Researcher: The target is the bacterial competence protein TfoX, or possibly one domain of it: MRAGRKEDSYRDFVLDQLRFLGGIGCRSMFGGYGLYLGADFFGILHAGRLYFKTDEKTREKYRIRGMAPFAPSEKQVLKAYYEVPGEIVEDDELLASWAREAATCRGRGKVPSREKG

The starting binder is a nanobody, numbered sequentially along its chain rather than by an antibody scheme: QVQLVESGGGLVQAGGSLRLSCAASGSTFRPLFRGWYRQAPGKERELVAAISSNGRTYYADSVKGRFTISRDNAKNTVYLQMNSLKPEDTAVYYCNFEAVRRVNGRRSLVNYWGKGTPVTVSS

Structure prediction before any mutation:
Amino acid sequence: MRAGRKEDSYRDFVLDQLRFLGGIGCRSMFGGYGLYLGADFFGILHAGRLYFKTDEKTREKYRIRGMAPFAPSEKQVLKAYYEVPGEIVEDDELLASWAREAATCRGRGKVPSREKG
Amino acid sequence: QVQLVESGGGLVQAGGSLRLSCAASGSTFRPLFRGWYRQAPGKERELVAAISSNGRTYYADSVKGRFTISRDNAKNTVYLQMNSLKPEDTAVYYCNFEAVRRVNGRRSLVNYWGKGTPVTVSS
């Protein structure tokens, strides 16, 4: 069963927090949503949590705050994506800053693989 | 102006314990992150332990199970309880607070650093 109405509510909250960051796109993905800034994929909404793309320079600040990488299944961990700390999500200016940074991360910038329903 | 003052360092025998304290003075602010770093002679500064505003903690692998970070929000203070100390823990220990400040009209995270407190663990 797909995570639906709870994720839709959290999605709306996150998009509202990012409302001043012009050019935000949100596309459905299996089990959640992908977030874009213009053409740049930068984030994942999944199961009521927000994850941002990271690279070698940006990842440490997530890890030292106790955040875990995105693990959509027991067998798959997307180590380029880390959960955004709640205290950042709740501050719209800090969230926007971290989102802009995430959109500039280039390493493996591919959209996460699709998951079967 | 915010200043961080560390205390509690000193000389201790291997296997011993020390408790470091770091207090912010000079103003009220809301740190989102408090950390302890250390730097041994000839080495780069490394994060040892950290605690976020909601209480989540981080520890370097080298200190897990021996060190405990804690905080007192009312006093703007962070502590590091260091047990089972080893000679390899010898370093200057620095506290770091990361707090929200408005810079050029927008909120940003700004880092504040103490001057450091030396810890020597004799073998």

Where do they meet?

Modeller: On a mostly helical part of TfoX. The site offers hydrophobic surface at Ile64 and Leu94, a positive charge at Arg65, and acidic groups at Glu87, Asp91, Asp92 and Glu93. Every structure and every change in binding here is a computer prediction, with no laboratory measurement behind it. Each mutant is made from the best design so far, the working design, and compared with it.

Researcher: Take phenylalanine in place of the binder's Leu32, serine in place of Phe33 and methionine in place of Asn54. What do the original residues touch?

Modeller: In CDR1, Phe33 rests against the target's Ile64 and Arg65, while Leu32 grazes Glu87 and Leu94. Asn54, in CDR2, just reaches Glu87. Predicted affinity falls sharply, and the mutant has no reliable placement on the target. Losing hydrophobic packing at position 33 could be responsible, but the three mutations cannot be separated.

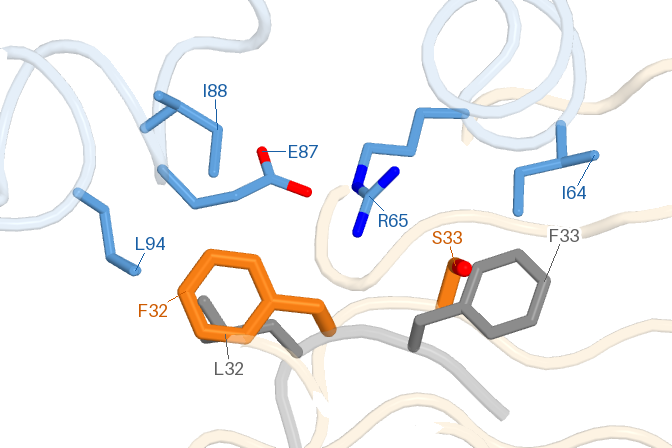
Phenylalanine in place of Leu32 and serine in place of Phe33 near the target's Ile64, Arg65, Glu87 and Leu94, with old side chains gray, new ones orange and target residues blue. The close-ups each come from a single predicted structure, whose polar contacts are dashed; the text counts only contacts that most of the models share.

Researcher: In CDR3, what about tyrosine in place of Glu98, tryptophan in place of Val100 and isoleucine in place of Leu109?

Modeller: Glu98 forms a salt bridge with the target's Arg65. Leu109 lies against its Leu94, which Val100 only brushes. This mutant is predicted to bind far worse, and how it would dock is uncertain. It gives up a charge pair and adds two bulky rings, either of which might be costly.

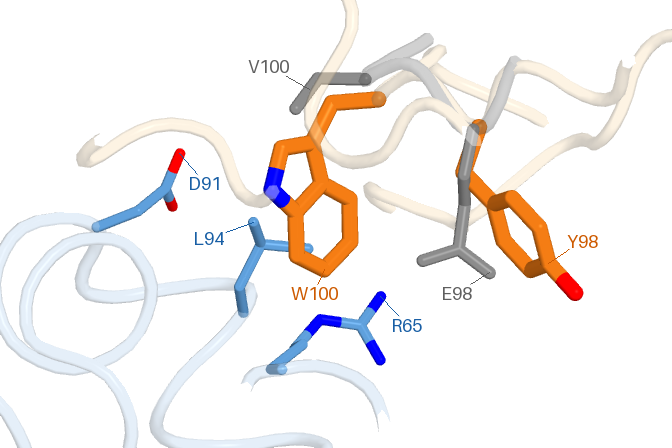
Tyrosine in place of Glu98 and tryptophan in place of Val100, overlaid on the working design's pose beside the target's Arg65, Asp91 and Leu94.

Researcher: And aspartate in place of Leu109 alone, where the leucine meets the target's Leu94?

Modeller: Predicted affinity is much lower, again without a trustworthy complex. A carboxylate is expensive to take out of water and would find no compensation against a leucine, so this position probably needs a hydrophobic side chain.

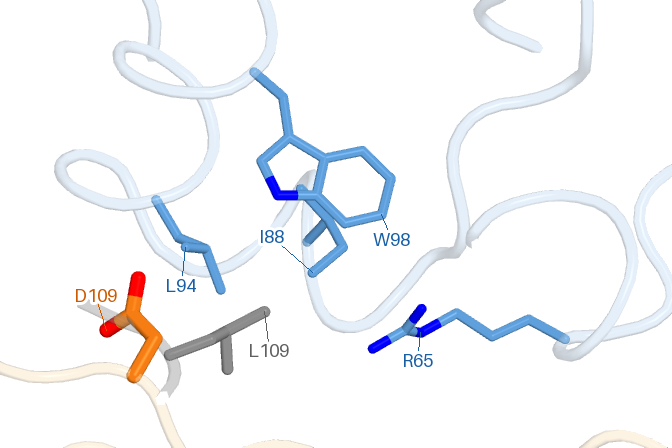
Aspartate in place of Leu109, with the target's Arg65, Ile88, Leu94 and Trp98.

Researcher: Arg56 in CDR2 leans on the target's Met67 and pairs with Glu87. What happens with alanine in place of Arg56?

Modeller: Predicted affinity hardly moves, so the starting sequence remains the working design. The alanine only skims the target's Arg65, but the binder's Ser53 gains a hydrogen bond to Glu87. That may offset the missing salt bridge, or the bridge may have been worth little.

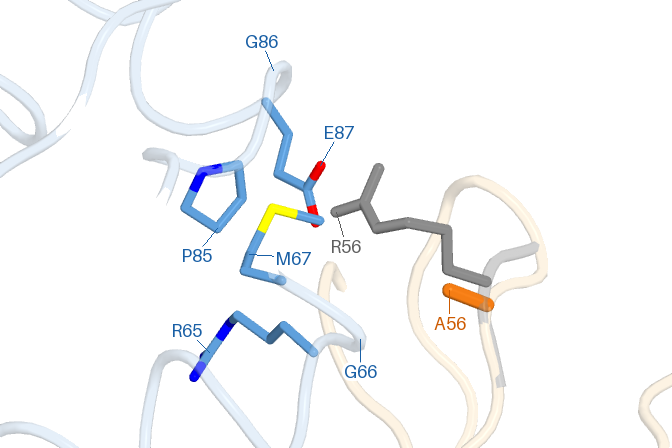
Alanine in place of Arg56, with the target's Arg65, Gly66, Met67 and Glu87.

Researcher: Suppose it is tyrosine in place of Arg56, with the same Met67 and Glu87 contacts at stake.

Modeller: Predicted affinity rises, and this becomes the working design. The tyrosine settles against the target's Arg65 and Gly66, and elsewhere the binder's Leu109 gains contact with Trp98. Glycine leaves the backbone exposed, which suits a flat ring. Since simply removing the arginine makes little difference, the gain likely comes from what tyrosine adds.

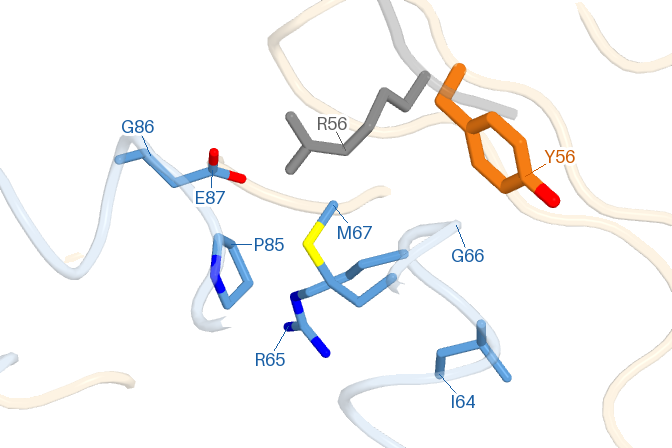
Tyrosine in place of Arg56, with the target's Ile64, Arg65, Gly66, Met67 and Glu87.

Researcher: Ser52, also in CDR2, lightly touches the target's Ile64 and Arg65. How does glutamine in place of Ser52 fare?

Modeller: It scores far below the working design. The glutamine packs against Arg65 and hydrogen-bonds to its backbone, so the contacts alone don't explain the loss. One possibility is that a longer side chain crowds this spot and disturbs the fit around it.

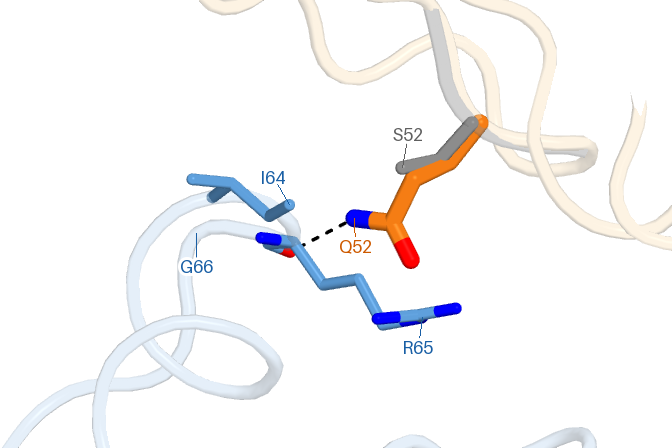
Glutamine in place of Ser52, with the target's Ile64, Arg65 and Gly66.

Researcher: What about glutamine in place of Arg102, a CDR3 residue that makes a salt bridge to the target's Glu93?

Modeller: The mutant is predicted to bind about as well, and the working design stays. The glutamine holds no lasting contact with TfoX, so the bridge seems dispensable. Charge pairs exposed to water often contribute little.

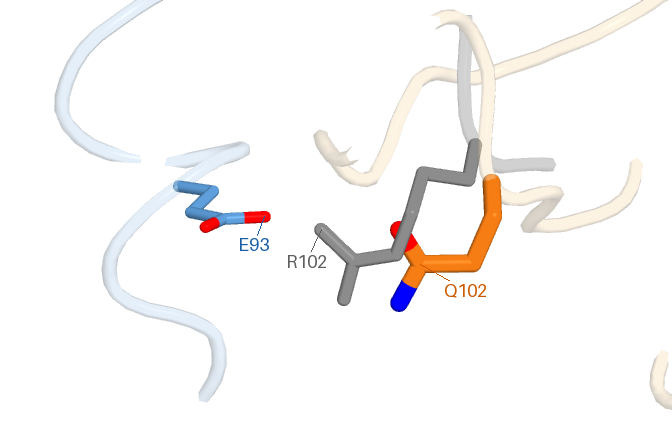
Glutamine in place of Arg102, with the target's Glu93.

Researcher: Now consider lysine in place of Ser52, tyrosine in place of Arg106 and threonine in place of Arg107.

Modeller: Ser52 has its light contact with the target's Ile64 and Arg65. In CDR3, Arg106 sits near a like charge, the target's Arg100. Arg107 forms salt bridges with Asp91, Asp92 and Glu93, packs against Asp91 and Glu93, and makes a backbone hydrogen bond with Glu93. Together the mutations are expected to reduce affinity severely, and no dependable binding geometry emerges. Taking arginine out of that acidic cluster is a plausible cause, but so is putting a long, positive side chain at position 52, beside Arg65.

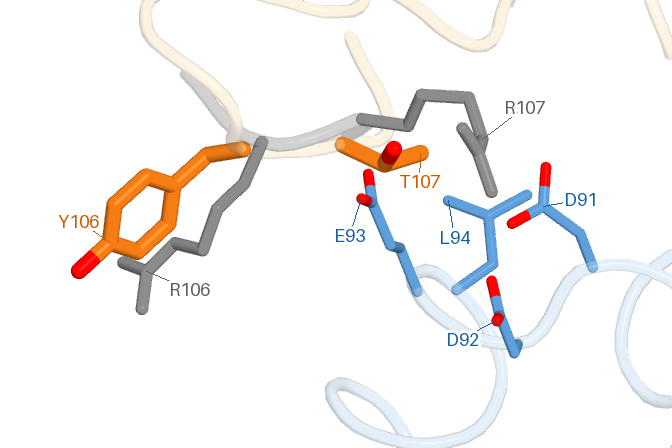
Threonine in place of Arg107 and tyrosine in place of Arg106, overlaid on the working design's pose beside the target's Asp91, Asp92, Glu93 and Leu94.

Researcher: Tyr58 in CDR2 covers the target's Ile64. What does phenylalanine in place of Tyr58 do?

Modeller: Predicted affinity is essentially unchanged, and the tyrosine is retained. Phenylalanine covers Ile64 too, which suggests that the ring does the work and the hydroxyl adds little.

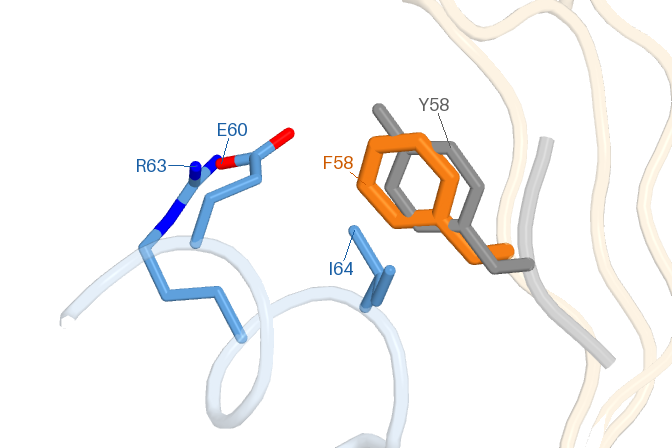
Phenylalanine in place of Tyr58, with the target's Glu60, Arg63 and Ile64.

Researcher: And glycine in place of Ser53, asparagine in place of Tyr58 and isoleucine in place of Ser108?

Modeller: In the working design, Ser53 hydrogen-bonds to the target's Glu87, Tyr58 lies on Ile64, and Ser108 in CDR3 grazes Leu94. Predicted affinity falls a long way. Gly53 hardly reaches Glu87, Asn58 trades the Ile64 packing for a hydrogen bond to the backbone of Arg63, and Ile108 still only grazes Leu94. The binder's Arg107 also loses its packing on Asp91 and its bridge to Asp92. The damage appears to be spread across the interface and can't be assigned to one mutation.

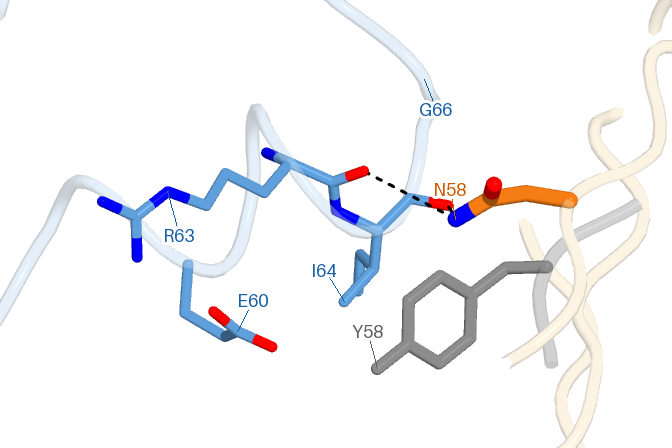
Asparagine in place of Tyr58, with the target's Glu60, Arg63, Ile64 and Gly66.

Researcher: Back in CDR1, what about valine in place of Phe33, whose ring meets the target's Ile64 and Arg65?

Modeller: This mutant is predicted to bind better and takes over as the working design. Valine keeps both contacts. The binder's Ser52 now packs against Arg65, while its framework residue Leu47 loses its packing on Ile64. A smaller hydrophobic side chain may let CDR2 sit closer to the target.

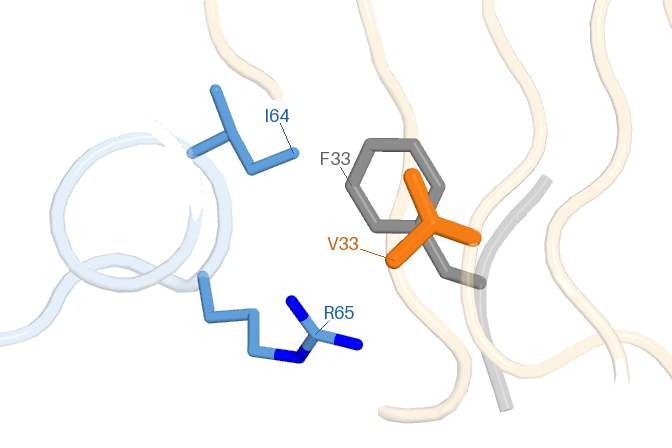
Valine in place of Phe33, with the target's Ile64 and Arg65.

Researcher: Ser108 has only that faint contact with the target's Leu94. How about lysine in place of Ser108?

Modeller: It scores level with the working design and isn't kept. The lysine does no more than brush Leu94, and the binder's Arg102 loses its bridge to Glu93, another sign that this bridge matters little.

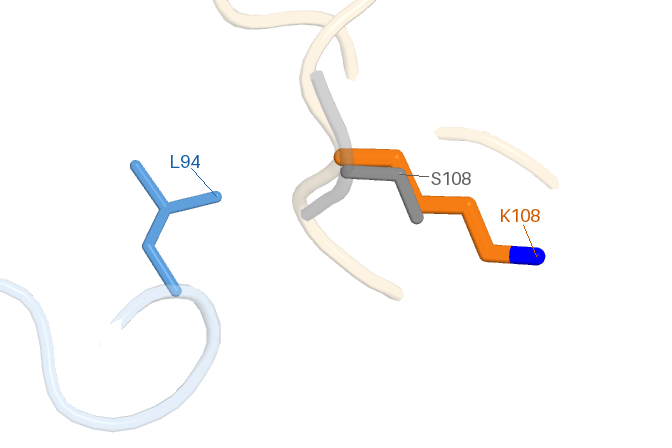
Lysine in place of Ser108, with the target's Leu94.

Researcher: Take leucine in place of Phe29, alanine in place of Ser52 and isoleucine in place of Leu109.

Modeller: Phe29, in CDR1, has no consistent contact with the target. Ser52 sits against its Arg65, and Leu109 against Leu94 and Trp98. Predicted affinity is higher, and all three mutations enter the working design. Ala52 and Ile109 keep the same partners, and Leu29 stays off the interface. The new contacts come from unchanged binder residues: Arg30 pairs with the target's Asp91, and Asn54 hydrogen-bonds to the backbone of Arg65. The loops may be seated a little differently, though no single mutation can take the credit. Since isoleucine is accommodated here, it looks a less likely culprit in the earlier mutant with Tyr98 and Trp100.

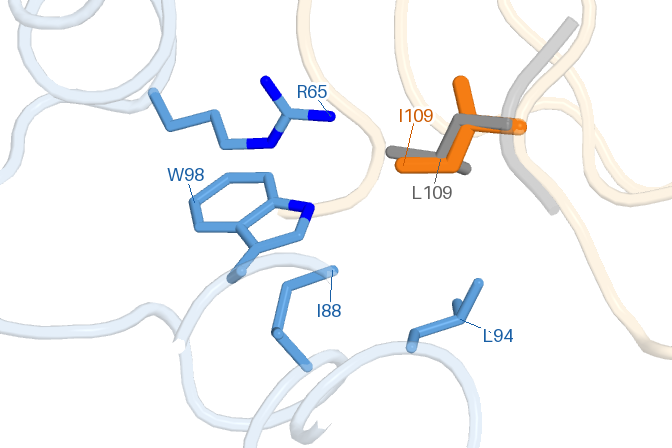
Isoleucine in place of Leu109, with the target's Arg65, Ile88, Leu94 and Trp98.

Researcher: What about glycine in place of Asn104, a CDR3 residue with no stable hold on the target?

Modeller: Predicted affinity holds steady, so the asparagine stays. Glycine doesn't engage the target either, and any added loop flexibility seems to have little effect.

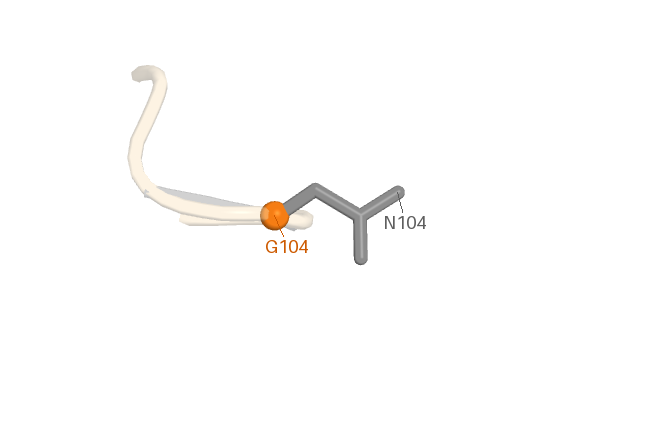
Glycine in place of Asn104, with no target residue near enough to be drawn.

Researcher: And leucine in place of Arg102, which in this working design only just reaches the target's Glu93?

Modeller: The mutant is expected neither to enhance nor to reduce affinity appreciably, and it isn't adopted. Like glutamine before it, leucine finds no regular partner on TfoX, so the position looks peripheral.

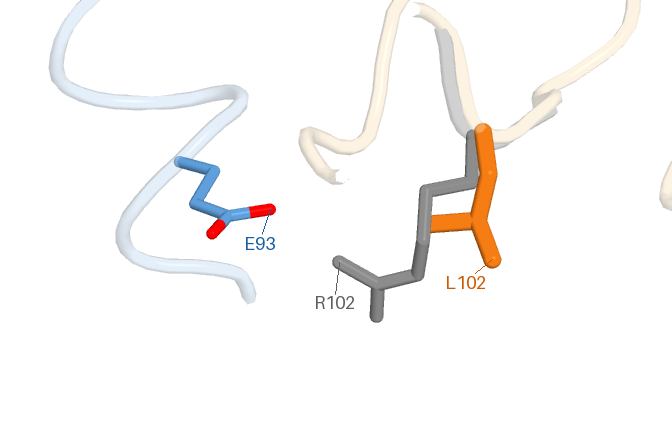
Leucine in place of Arg102, with the target's Glu93.

Researcher: Ser108 still grazes the target's Leu94, but its neighbour is now Ile109. What does lysine in place of Ser108 do in this setting?

Modeller: Predicted affinity is again about the same, and the serine remains. Lysine makes the same slight contact, so its charge probably points into the solvent.

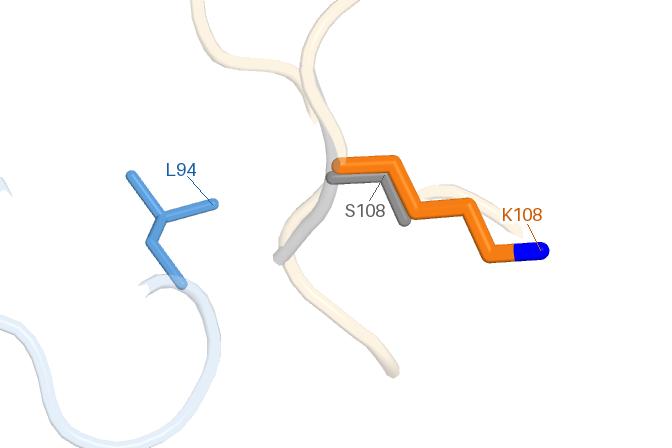
Lysine in place of Ser108 in the design carrying Ile109, with the target's Leu94.

Researcher: Suppose we combine aspartate in place of Arg101, glycine in place of Asn104 and lysine in place of Ser108, all in CDR3.

Modeller: Arg101 and Asn104 make no persistent contact, and Ser108 skims the target's Leu94. The combination scores on a par with the working design, which is kept. Asp101 and Gly104 stay clear of the target, and Lys108 skims Leu94 in turn. Even a charge reversal is tolerated, presumably because it lies outside the interface.

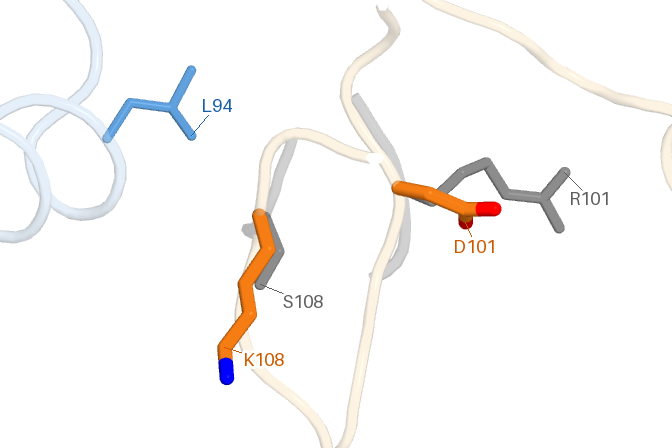
Lysine in place of Ser108 and aspartate in place of Arg101, with the target's Leu94.

Researcher: Which design comes out best overall?

Modeller: The one carrying Leu29, Val33, Ala52, Tyr56 and Ile109. It is predicted to bind far better than the starting nanobody, with a confidently modelled interface. Its sequence is: QVQLVESGGGLVQAGGSLRLSCAASGSTLRPLVRGWYRQAPGKERELVAAIASNGYTYYADSVKGRFTISRDNAKNTVYLQMNSLKPEDTAVYYCNFEAVRRVNGRRSIVNYWGKGTPVTVSS

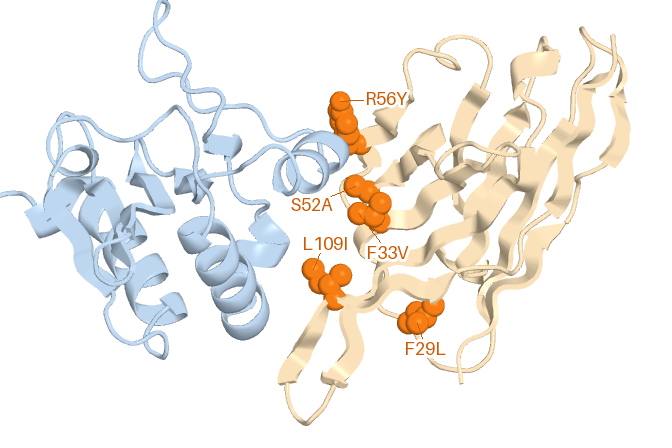
The whole final complex, with the target pale blue, the binder pale orange and the side chains that differ from the start as orange spheres.

Researcher: So what does this target want from a binder?

Modeller: The predictions favor close packing around the target's Ile64, Arg65 and Gly66. On the binder, that means a compact hydrophobic residue such as valine at position 33, a small one at 52, tyrosine at 56 and an aromatic ring at 58. Position 109 needs leucine or isoleucine against the target's Leu94 and Trp98.

The favored design also matches the target's charges, with Glu98 facing Arg65, Arg107 in the cluster of Asp91, Asp92 and Glu93, and Arg30 beside Asp91. Its Ser53 hydrogen-bonds to Glu87, and its Asn54 to the backbone of Arg65. These look worth preserving, though none is tested by a single mutation.

Binder positions 101, 102, 104 and 108 tolerate the changes tried, with no predicted gain. The predictions argue against a long side chain at 52, an acidic one at 109, and combinations that strip away the packing on the target's Ile64 or the charge pairs made by the binder's Glu98 and Arg107.